# Mutating a minibinder against the transcriptional regulator VspR

The target was the transcriptional regulator VspR from Vibrionaceae.

Target sequence: MAIQKVNIQQAFYDVLIERDFDNFTALQLRDAVGATSQEKRKVIELRKLVYRTLNRLINKGLIVKDHACEGKKPVYLKAESFDTANWHILDHITNDTPQSISEGTTEWLNERLEQCESDFIACLSEFETYKDLCKQAPHLNAKLQDVRSKAREQSSRLLGEIRALKIAMSIS

Starting binder sequence: SSELEMYFKKLAPRVIAGLQESGVSKKEVKKLLKKYRKKAKKAKSSREELRAEAMVKIFSIYLDFLEEEEN

Computed backbone of the complex, before any changes:
């Protein structure tokens, strides 16, 4: 059984591992983490951090999201693998550096993903524009065929990149 | 229109990737296009209508992709 290296901020480690928090809503985790000491954190920033941390742990298979019936808020449970994780606490070295590295990696991947998705949409728009031009001015068809084909090919490459980034996010 | 573009941007990468991976045929895409045009006309809310219209746009583009390959 391979032990998974998992980076975690001190406040979340204190709640999830030291206090053995399990079977909780995102709000309960936010309140527990917020009580640990970060008085200057705004509610909005802490909420973002909680969801980011939960999604990362879910992607690593360490937390399971249990969807409530009837529109109740989801409950999060520790997976069996949670106890086998090799936790690396980021906050104990410096506040700026460990927290920035953990959030920076997730945000860097998200930024790359958002850029690739934006580029993909631009390629679709470019392809669609060439098709419209050819409909309105058929004499352009031969002249635009190469760039139209290249736009379609580029969209396929971007989908592959998007897939790779999503896989990278799921194992990070 | 701005809301339509938001739904299109959110849905297009996932939907088109799924169509490619599943190998959905041109005939099947035409059926989906027709289905969602109907869904847009029957929509009971603006949100439902806009989501259906975004899907129509996505399937239309994918149909054009398939027709481009035939050439």
């Amino acid at each position: 059984m391979a032990i998974q290296k998992v980076n975690i901020q001190q406040a979340f480690y204190d709640v999830l591992i030291e206090r053995d928090f399990d079977n909780f809503t995102a709000l309960q985790l936010r309140d527990a983490v917020g009580a640990t000491s970060q008085e200057k954190r705004k509610v909005i920033e802490l909420r973002k951090l909680v969801y980011r941390t939960l999604n990362r742990l879910i992607n690593k298979g360490l937390i399971v999201k249990d969807h409530a019936c009837e529109g109740k808020k989801p409950v999060y449970l520790k997976a069996e693998s949670f106890d086998t994780a090799n936790w690396h606490i980021l906050d104990h070295i410096t506040n700026d550096t460990p927290q920035s590295i953990s959030e920076g990696t997730t945000e860097w991947l998200n930024e790359r993903l958002e850029q690739c998705e934006s580029d993909f949409i631009a390629c679709l728009s470019e392809f669609e524009t060439y098709k419209d031009l050819c409909k309105q001015a058929p004499h352009l068809n031969a002249k635009l065929q190469d760039v139209r084909s290249k736009a379609r090919e580029q969209s396929s490459r971007l989908l592959g990149e998007i897939r790779a980034l999503k896989i990278a996010m799921s194992i990070s | 229109s701005s809301e339509l573009e938001m739904y299109f941007k959110k849905l297009a990468p996932r939907v088109i990737a799924g169509l490619q991976e599943s190998g959905v045929s041109k005939k099947e895409v035409k059926k989906l296009l027709k289905k969602y045009r109907k869904k847009a006309k029957k929509a009971k809310s603006s949100r439902e209508e806009l989501r259906a219209e975004a899907m129509v746009k996505i399937f239309s583009i994918y149909l054009d992709f398939l027709e481009e390959e035939e050439n």

All structures and outcomes here were predicted by modelling, and none was tested experimentally.

## Step 1: valine in place of Lys9, phenylalanine in place of Asp64

Lys9, on binder helix 1, lay against target Ile121, while Asp64, on binder helix 3, touched target Phe127 and Lys131. Together, these mutations reduced predicted target engagement relative to the starting design, which remained the parent sequence, meaning the best design so far.

Both new side chains kept the old partners. Binder Phe8 also reached target Leu124, and binder Lys57 formed a salt bridge with target Glu128. These contacts did not explain the loss, and neither mutation could be blamed alone.

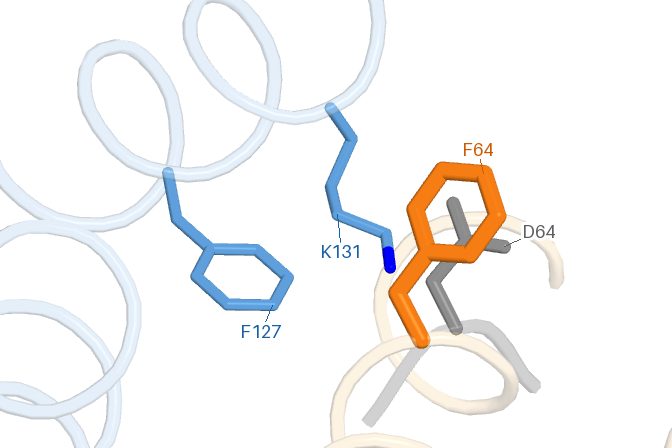
Phenylalanine in place of Asp64 near target Phe127 and Lys131, with the old side chain gray, the new one orange and target residues blue. In every panel, a dashed line is a polar contact in that particular model; only those that persist from model to model count as bonds in the text.

## Step 2: isoleucine in place of Phe65

Binder Phe65, on helix 3, rested against target Leu124, Phe127 and Arg152. Under this mutation, predicted affinity hardly moved, and the parent sequence was kept.

Isoleucine held target Phe127 and Arg152, although both it and binder Ile16 were now out of contact with target Leu124. An aromatic ring was apparently not essential here.

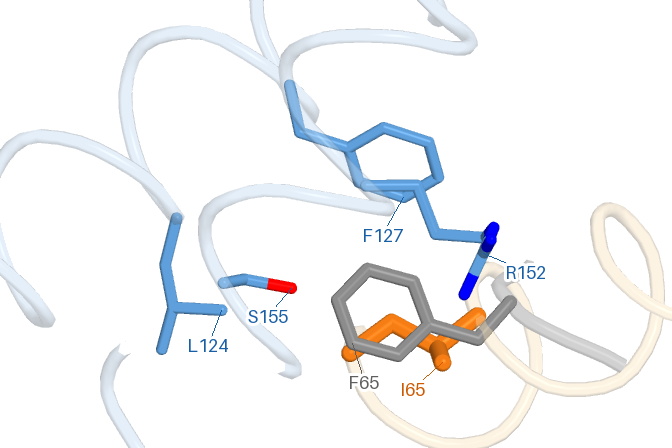
Isoleucine in place of Phe65, with target Leu124, Phe127, Arg152 and Ser155.

## Step 3: tryptophan in place of Phe8, valine in place of Pro13

On binder helix 1, Phe8 touched target Ile121 and Pro13 touched target Phe120. Swapped into the parent sequence, the pair left predicted binding about the same and was not carried forward.

Valine met target Glu117, Phe120, Ile121 and Ile162, whereas tryptophan only grazed target Leu124, Ser125 and Glu128. A gain at one position may have offset a loss at the other.

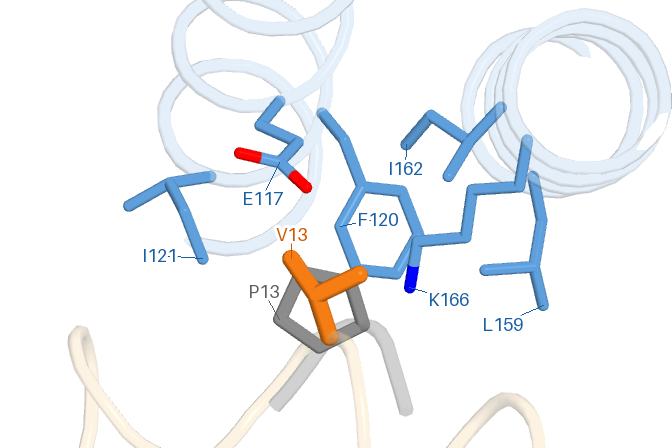
Valine in place of Pro13, with target residues including Glu117, Phe120, Ile121 and Ile162.

## Step 4: histidine in place of Ala17

Binder Ala17, on helix 1, only brushed target Leu159. The mutation was predicted to be affinity-reducing.

Histidine settled against target Leu159 and Arg163, but the salt bridge from binder Glu21 to that arginine disappeared. The larger ring may have displaced a charge pair worth more than its own packing.

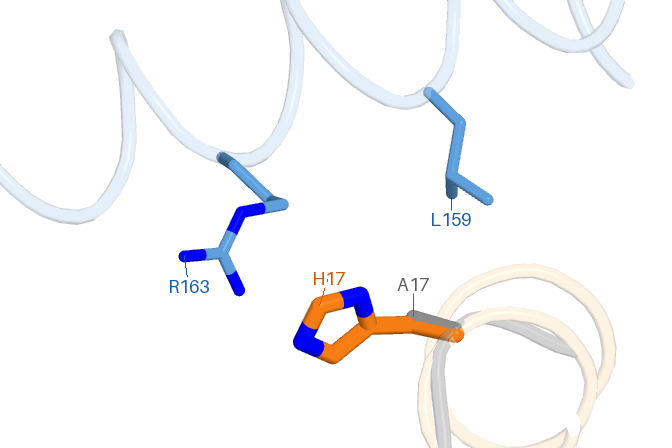
Histidine in place of Ala17 near target Leu159 and Arg163, with the old binder laid onto the new pose.

## Step 5: aspartate in place of Ile16

Binder Ile16, on helix 1, sat among target Phe120, Leu124 and Leu159. For predicted binding, aspartate was strongly detrimental.

The variant could not be placed reliably on the target, so its contacts were unknown. Burying a carboxylate among hydrophobic side chains strips away its water without supplying a partner, which probably accounted for the loss.

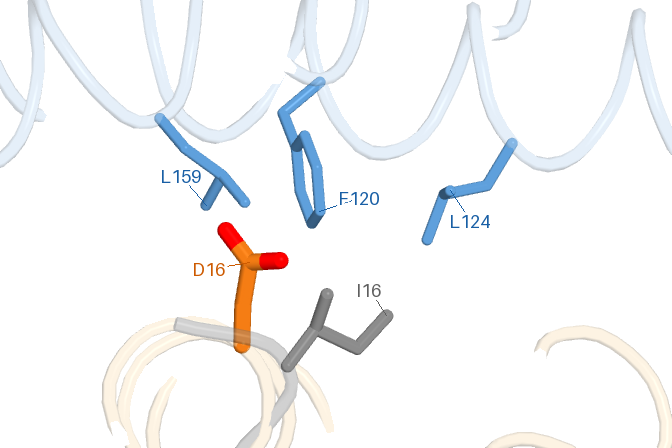
Aspartate in place of Ile16, laid onto the earlier pose beside target Phe120, Leu124 and Leu159.

## Step 6: valine in place of Ile16

This mutation removed one carbon from the binder side chain facing target Phe120, Leu124 and Leu159. Predicted target engagement was comparable to that of the parent sequence, which was retained.

In a shifted pose, valine kept target Phe120 and Leu159, binder Phe8 picked up target Leu124, and binder Lys57 paired with target Glu128. The contrast with aspartate suggested that hydrophobic character mattered more than exact size.

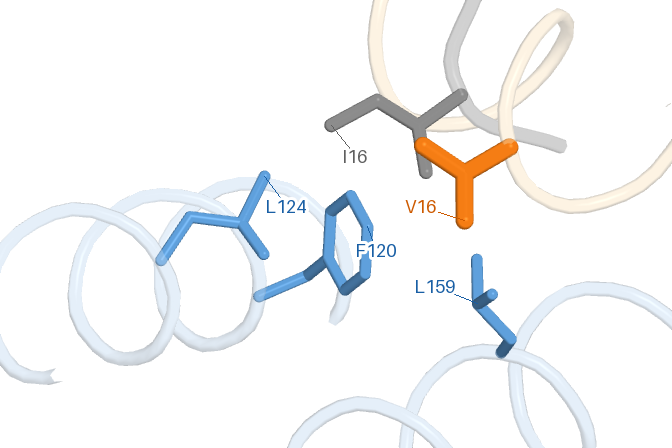
Valine in place of Ile16, with target Phe120, Leu124 and Leu159.

## Step 7: arginine in place of Lys9

Binder Lys9 leaned on target Ile121. With arginine there, computed affinity stayed about level, and lysine was kept.

Arginine touched the same isoleucine. Both residues carry a positive charge at the end of a long aliphatic stem, so they probably offered the target a similar surface.

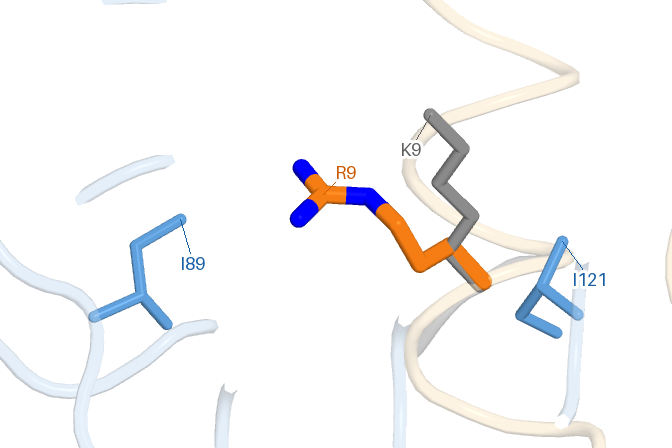
Arginine in place of Lys9 near target Ile89 and Ile121, with the old binder laid onto the new pose.

## Step 8: asparagine in place of Glu69

Glu69, near the end of binder helix 3, formed a salt bridge with target Arg152. The prediction marked this mutation as affinity-reducing.

Asparagine still touched the arginine, but a neutral amide cannot form a salt bridge. Lost charge attraction was the likely cost.

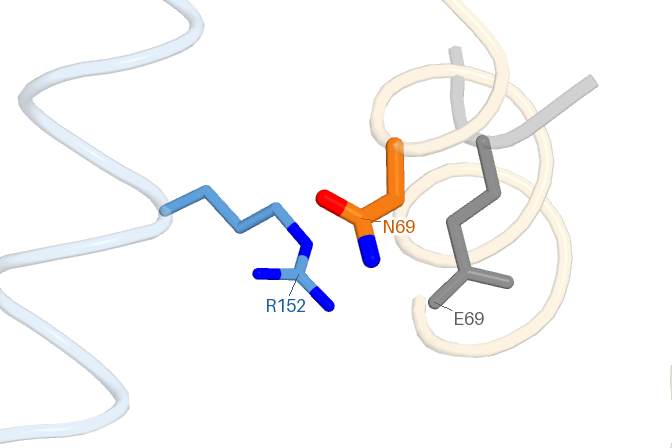
Asparagine in place of Glu69, with target Arg152.

## Step 9: arginine in place of Ala12

Binder Ala12, on helix 1, made only glancing contact with target Phe120, Ile121 and Leu124. Arginine was predicted to be highly detrimental to binding.

No dependable bound arrangement emerged. Alanine's small size probably let the helix approach this hydrophobic patch, leaving no room for a long, charged side chain.

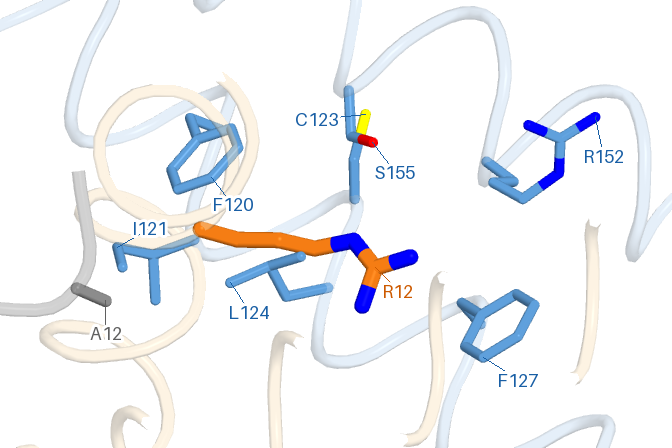
Arginine in place of Ala12, laid onto the earlier pose near target residues including Phe120, Ile121 and Leu124.

## Step 10: valine in place of Ile16, tryptophan in place of Glu21

On binder helix 1, Ile16 contacted target Phe120, Leu124 and Leu159, and binder Glu21 formed a salt bridge with target Arg163. Modelled engagement with both mutations resembled that of the parent sequence, and neither was adopted.

The pose shifted, valine lost target Leu124, and tryptophan lay against target Ala35 and Arg163. Binder Arg14 gained a salt bridge with target Asp14, and binder Ser22 a hydrogen bond to target Arg19. These additions may have merely balanced the lost charge pair.

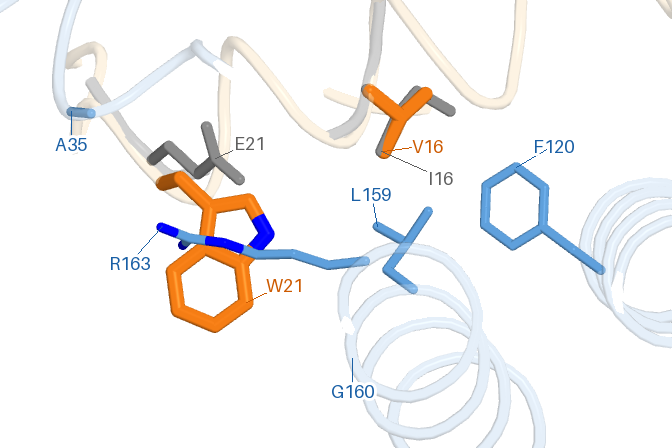
Valine in place of Ile16 and tryptophan in place of Glu21 near target Ala35, Phe120, Leu159 and Arg163, with the old binder laid onto the new pose.

## Step 11: histidine in place of Ile61

Binder Ile61, on helix 3, pressed against target Leu124 and Glu128. Under this mutation, predicted affinity moved downward.

Histidine kept both partners, but the binder shifted. Despite some new contacts elsewhere, binder Ile16 lost target Leu124 and binder Asp64 lost target Phe127. A flat, polar ring probably fitted here less well than isoleucine.

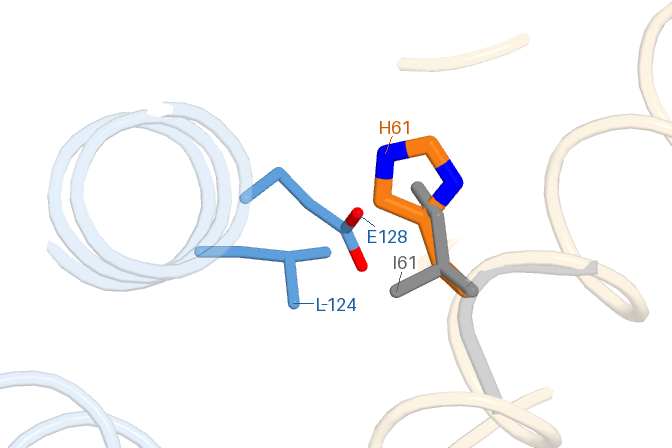
Histidine in place of Ile61 near target Leu124 and Glu128, with the old binder laid onto the new pose.

## Step 12: glycine in place of Asp64

Binder Asp64 rested on target Phe127 and Lys131. Swapping in glycine boosted predicted binding, and this variant became the parent sequence.

Glycine scarcely reached either residue. The pose shifted, bringing binder Phe8 onto target Leu124 and binder Lys57 into a salt bridge with target Glu128. Those contacts had also appeared without benefit in steps 1 and 6, so they were not a sufficient explanation. Removing the side chain may have relieved crowding that either aspartate or phenylalanine would cause.

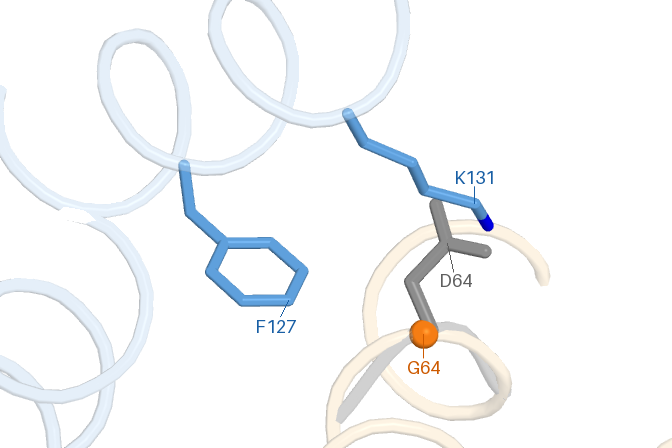
Glycine in place of Asp64 near target Phe127 and Lys131, with the old binder laid onto the new pose.

## Step 13: methionine in place of Arg47, histidine in place of Arg51

On binder helix 3, Arg51 had no lasting target contact and Arg47 only skimmed target Asp22. Against the new parent sequence, the pair was computed to be affinity-reducing.

The pose moved, but neither new residue engaged the target steadily. The contacts left this loss unexplained.

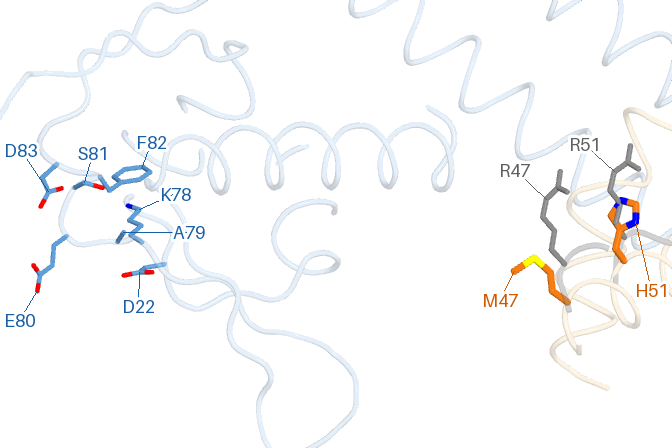
Methionine in place of Arg47 and histidine in place of Arg51, with target Asp22 and Lys78 through Asp83.

## Step 14: valine in place of Ile16, leucine in place of Ile61

The two binder isoleucines shared target Leu124, with the first also touching target Phe120 and Leu159 and the second target Glu128. For predicted binding, the combination was severely detrimental.

Leucine kept the old partners, while valine lost target Leu124. Valine had been tolerated in the earlier parent sequence, but leucine was never tried alone, so the blame could not be assigned. Reshaping both neighbors of target Leu124 at once may have spoiled the fit.

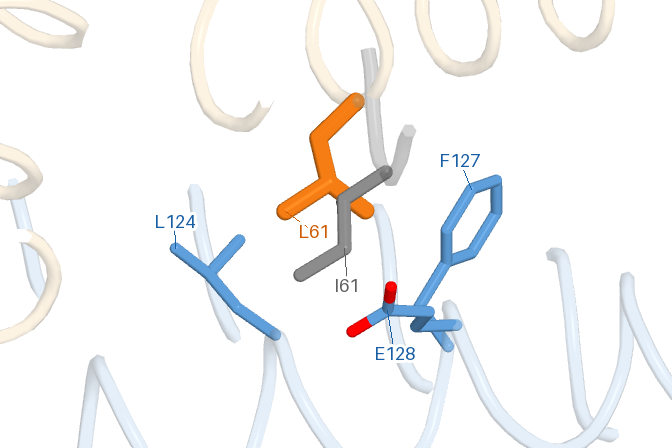
Leucine in place of Ile61, with target Leu124, Phe127 and Glu128.

## Step 15: tyrosine in place of Ala17, threonine in place of Ile61

Binder Ala17 now sat against target Leu159, and binder Ile61 against target Leu124 and Glu128. The two mutations lowered predicted engagement relative to the parent sequence.

In a shifted pose, hydrogen bonds joined tyrosine to target Arg163, threonine to target Glu128, and binder Gln20 to target Arg152. However, position 17 left target Leu159 and binder Lys57 lost its salt bridge. The new hydrogen bonds, which compete with water, perhaps failed to repay those losses.

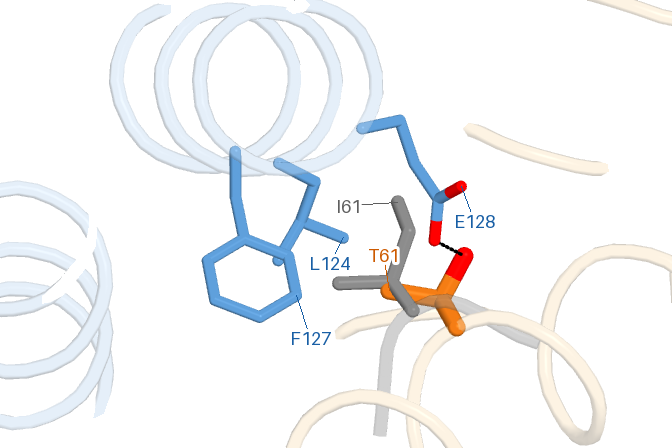
Threonine in place of Ile61, with target Leu124, Phe127 and Glu128.

## Step 16: valine in place of Phe8

Binder Phe8 spanned target Ile121 and Leu124. With valine there, modelled affinity fell.

Valine made only faint contact with target Ile121. As the pose shifted, binder Ile16 lost target Phe120, although binder Lys9 gained a hydrogen bond to target Ser118. Valine was probably too short to cover the hydrophobic surface.

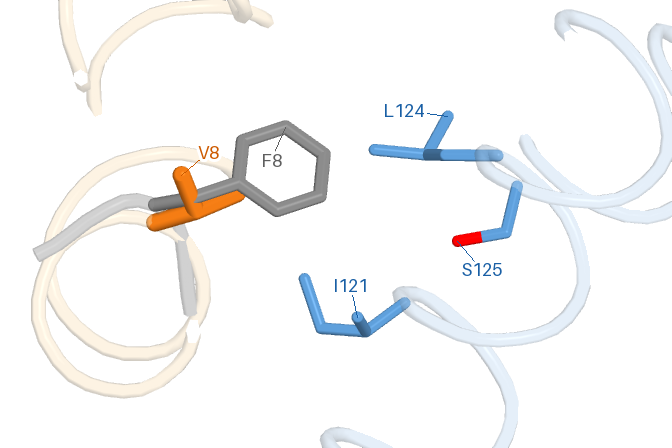
Valine in place of Phe8, with target Ile121, Leu124 and Ser125.

## Step 17: alanine in place of Ser2, lysine in place of Glu3

Ser2 and Glu3, at the start of binder helix 1, had no persistent target partners. Introduced into the parent sequence, these mutations did not appreciably alter predicted binding and were not kept.

Although the pose shifted, the new residues found no steady partners either, suggesting that this tip lay outside the interface.

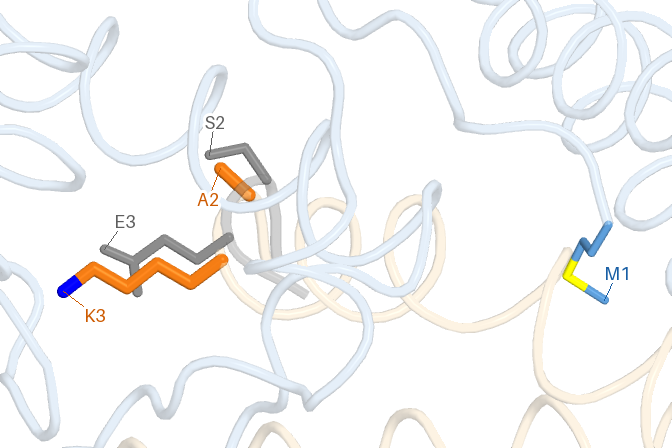
Alanine in place of Ser2 and lysine in place of Glu3, with target Met1.

## Step 18: methionine in place of Ile16, aspartate in place of Glu68

Binder Ile16 touched target Phe120, Leu124 and Leu159, while binder Glu68, on helix 3, formed a salt bridge with target Arg148. The pair was predicted to be affinity-enhancing and was carried forward.

In the shifted pose, methionine kept target Phe120 and Leu124 but released Leu159. Aspartate lay against target Phe127 and formed salt bridges with target Lys131, Arg148 and Arg152. The shorter acid may have sat better within this basic cluster, though neither mutation was tried alone.

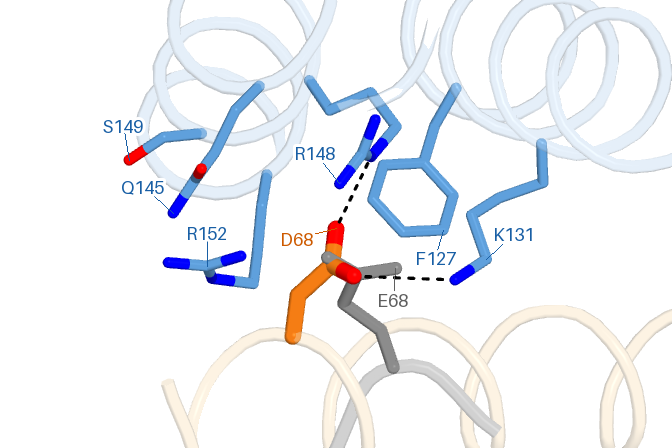
Aspartate in place of Glu68, with target residues including Phe127, Lys131, Arg148 and Arg152.

## The final design and what the predictions favored

The best design carried methionine in place of Ile16, glycine in place of Asp64 and aspartate in place of Glu68. It was predicted to bind far better than the starting design, with a confidently modelled interface.

Final binder sequence: SSELEMYFKKLAPRVMAGLQESGVSKKEVKKLLKKYRKKAKKAKSSREELRAEAMVKIFSIYLGFLEDEEN

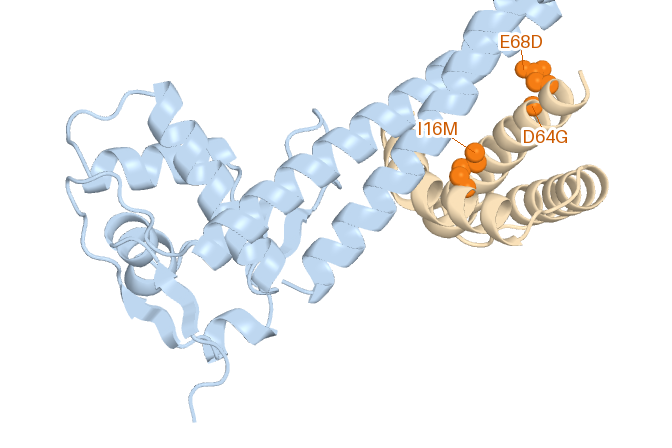
The whole final complex, with the target pale blue, the binder pale orange and side chains that differ from the start as orange spheres.

The predictions favored a hydrophobic face on binder helix 1 against target Phe120, Ile121 and Leu124. On the binder, this meant a large side chain such as phenylalanine at position 8, a small alanine at 12 and a nonpolar residue at 16. Binder Lys9 and Pro13 also touched this patch but appeared more tolerant of change.

On binder helix 3, they favored isoleucine at 61 against target Leu124 and Glu128, glycine at 64, and phenylalanine or isoleucine at 65 against target Phe127. Complementary charges surrounded this core in the final model. Binder Lys57 paired with target Glu128, binder Glu67 with target Lys131, and binder Asp68 with target Lys131, Arg148 and Arg152, while binder Glu69 rested against target Arg152.

The predictions weighed most heavily against aspartate at binder position 16, arginine at 12, and valine at 16 combined with leucine at 61. They also disfavored shrinking binder Phe8 or neutralizing binder Glu69, as well as every variant that enlarged its Ala17, replaced its Ile61, or removed its Arg47 and Arg51 together. Overall, they favored a closely fitted, uncharged core with acidic side chains facing the target's basic cluster.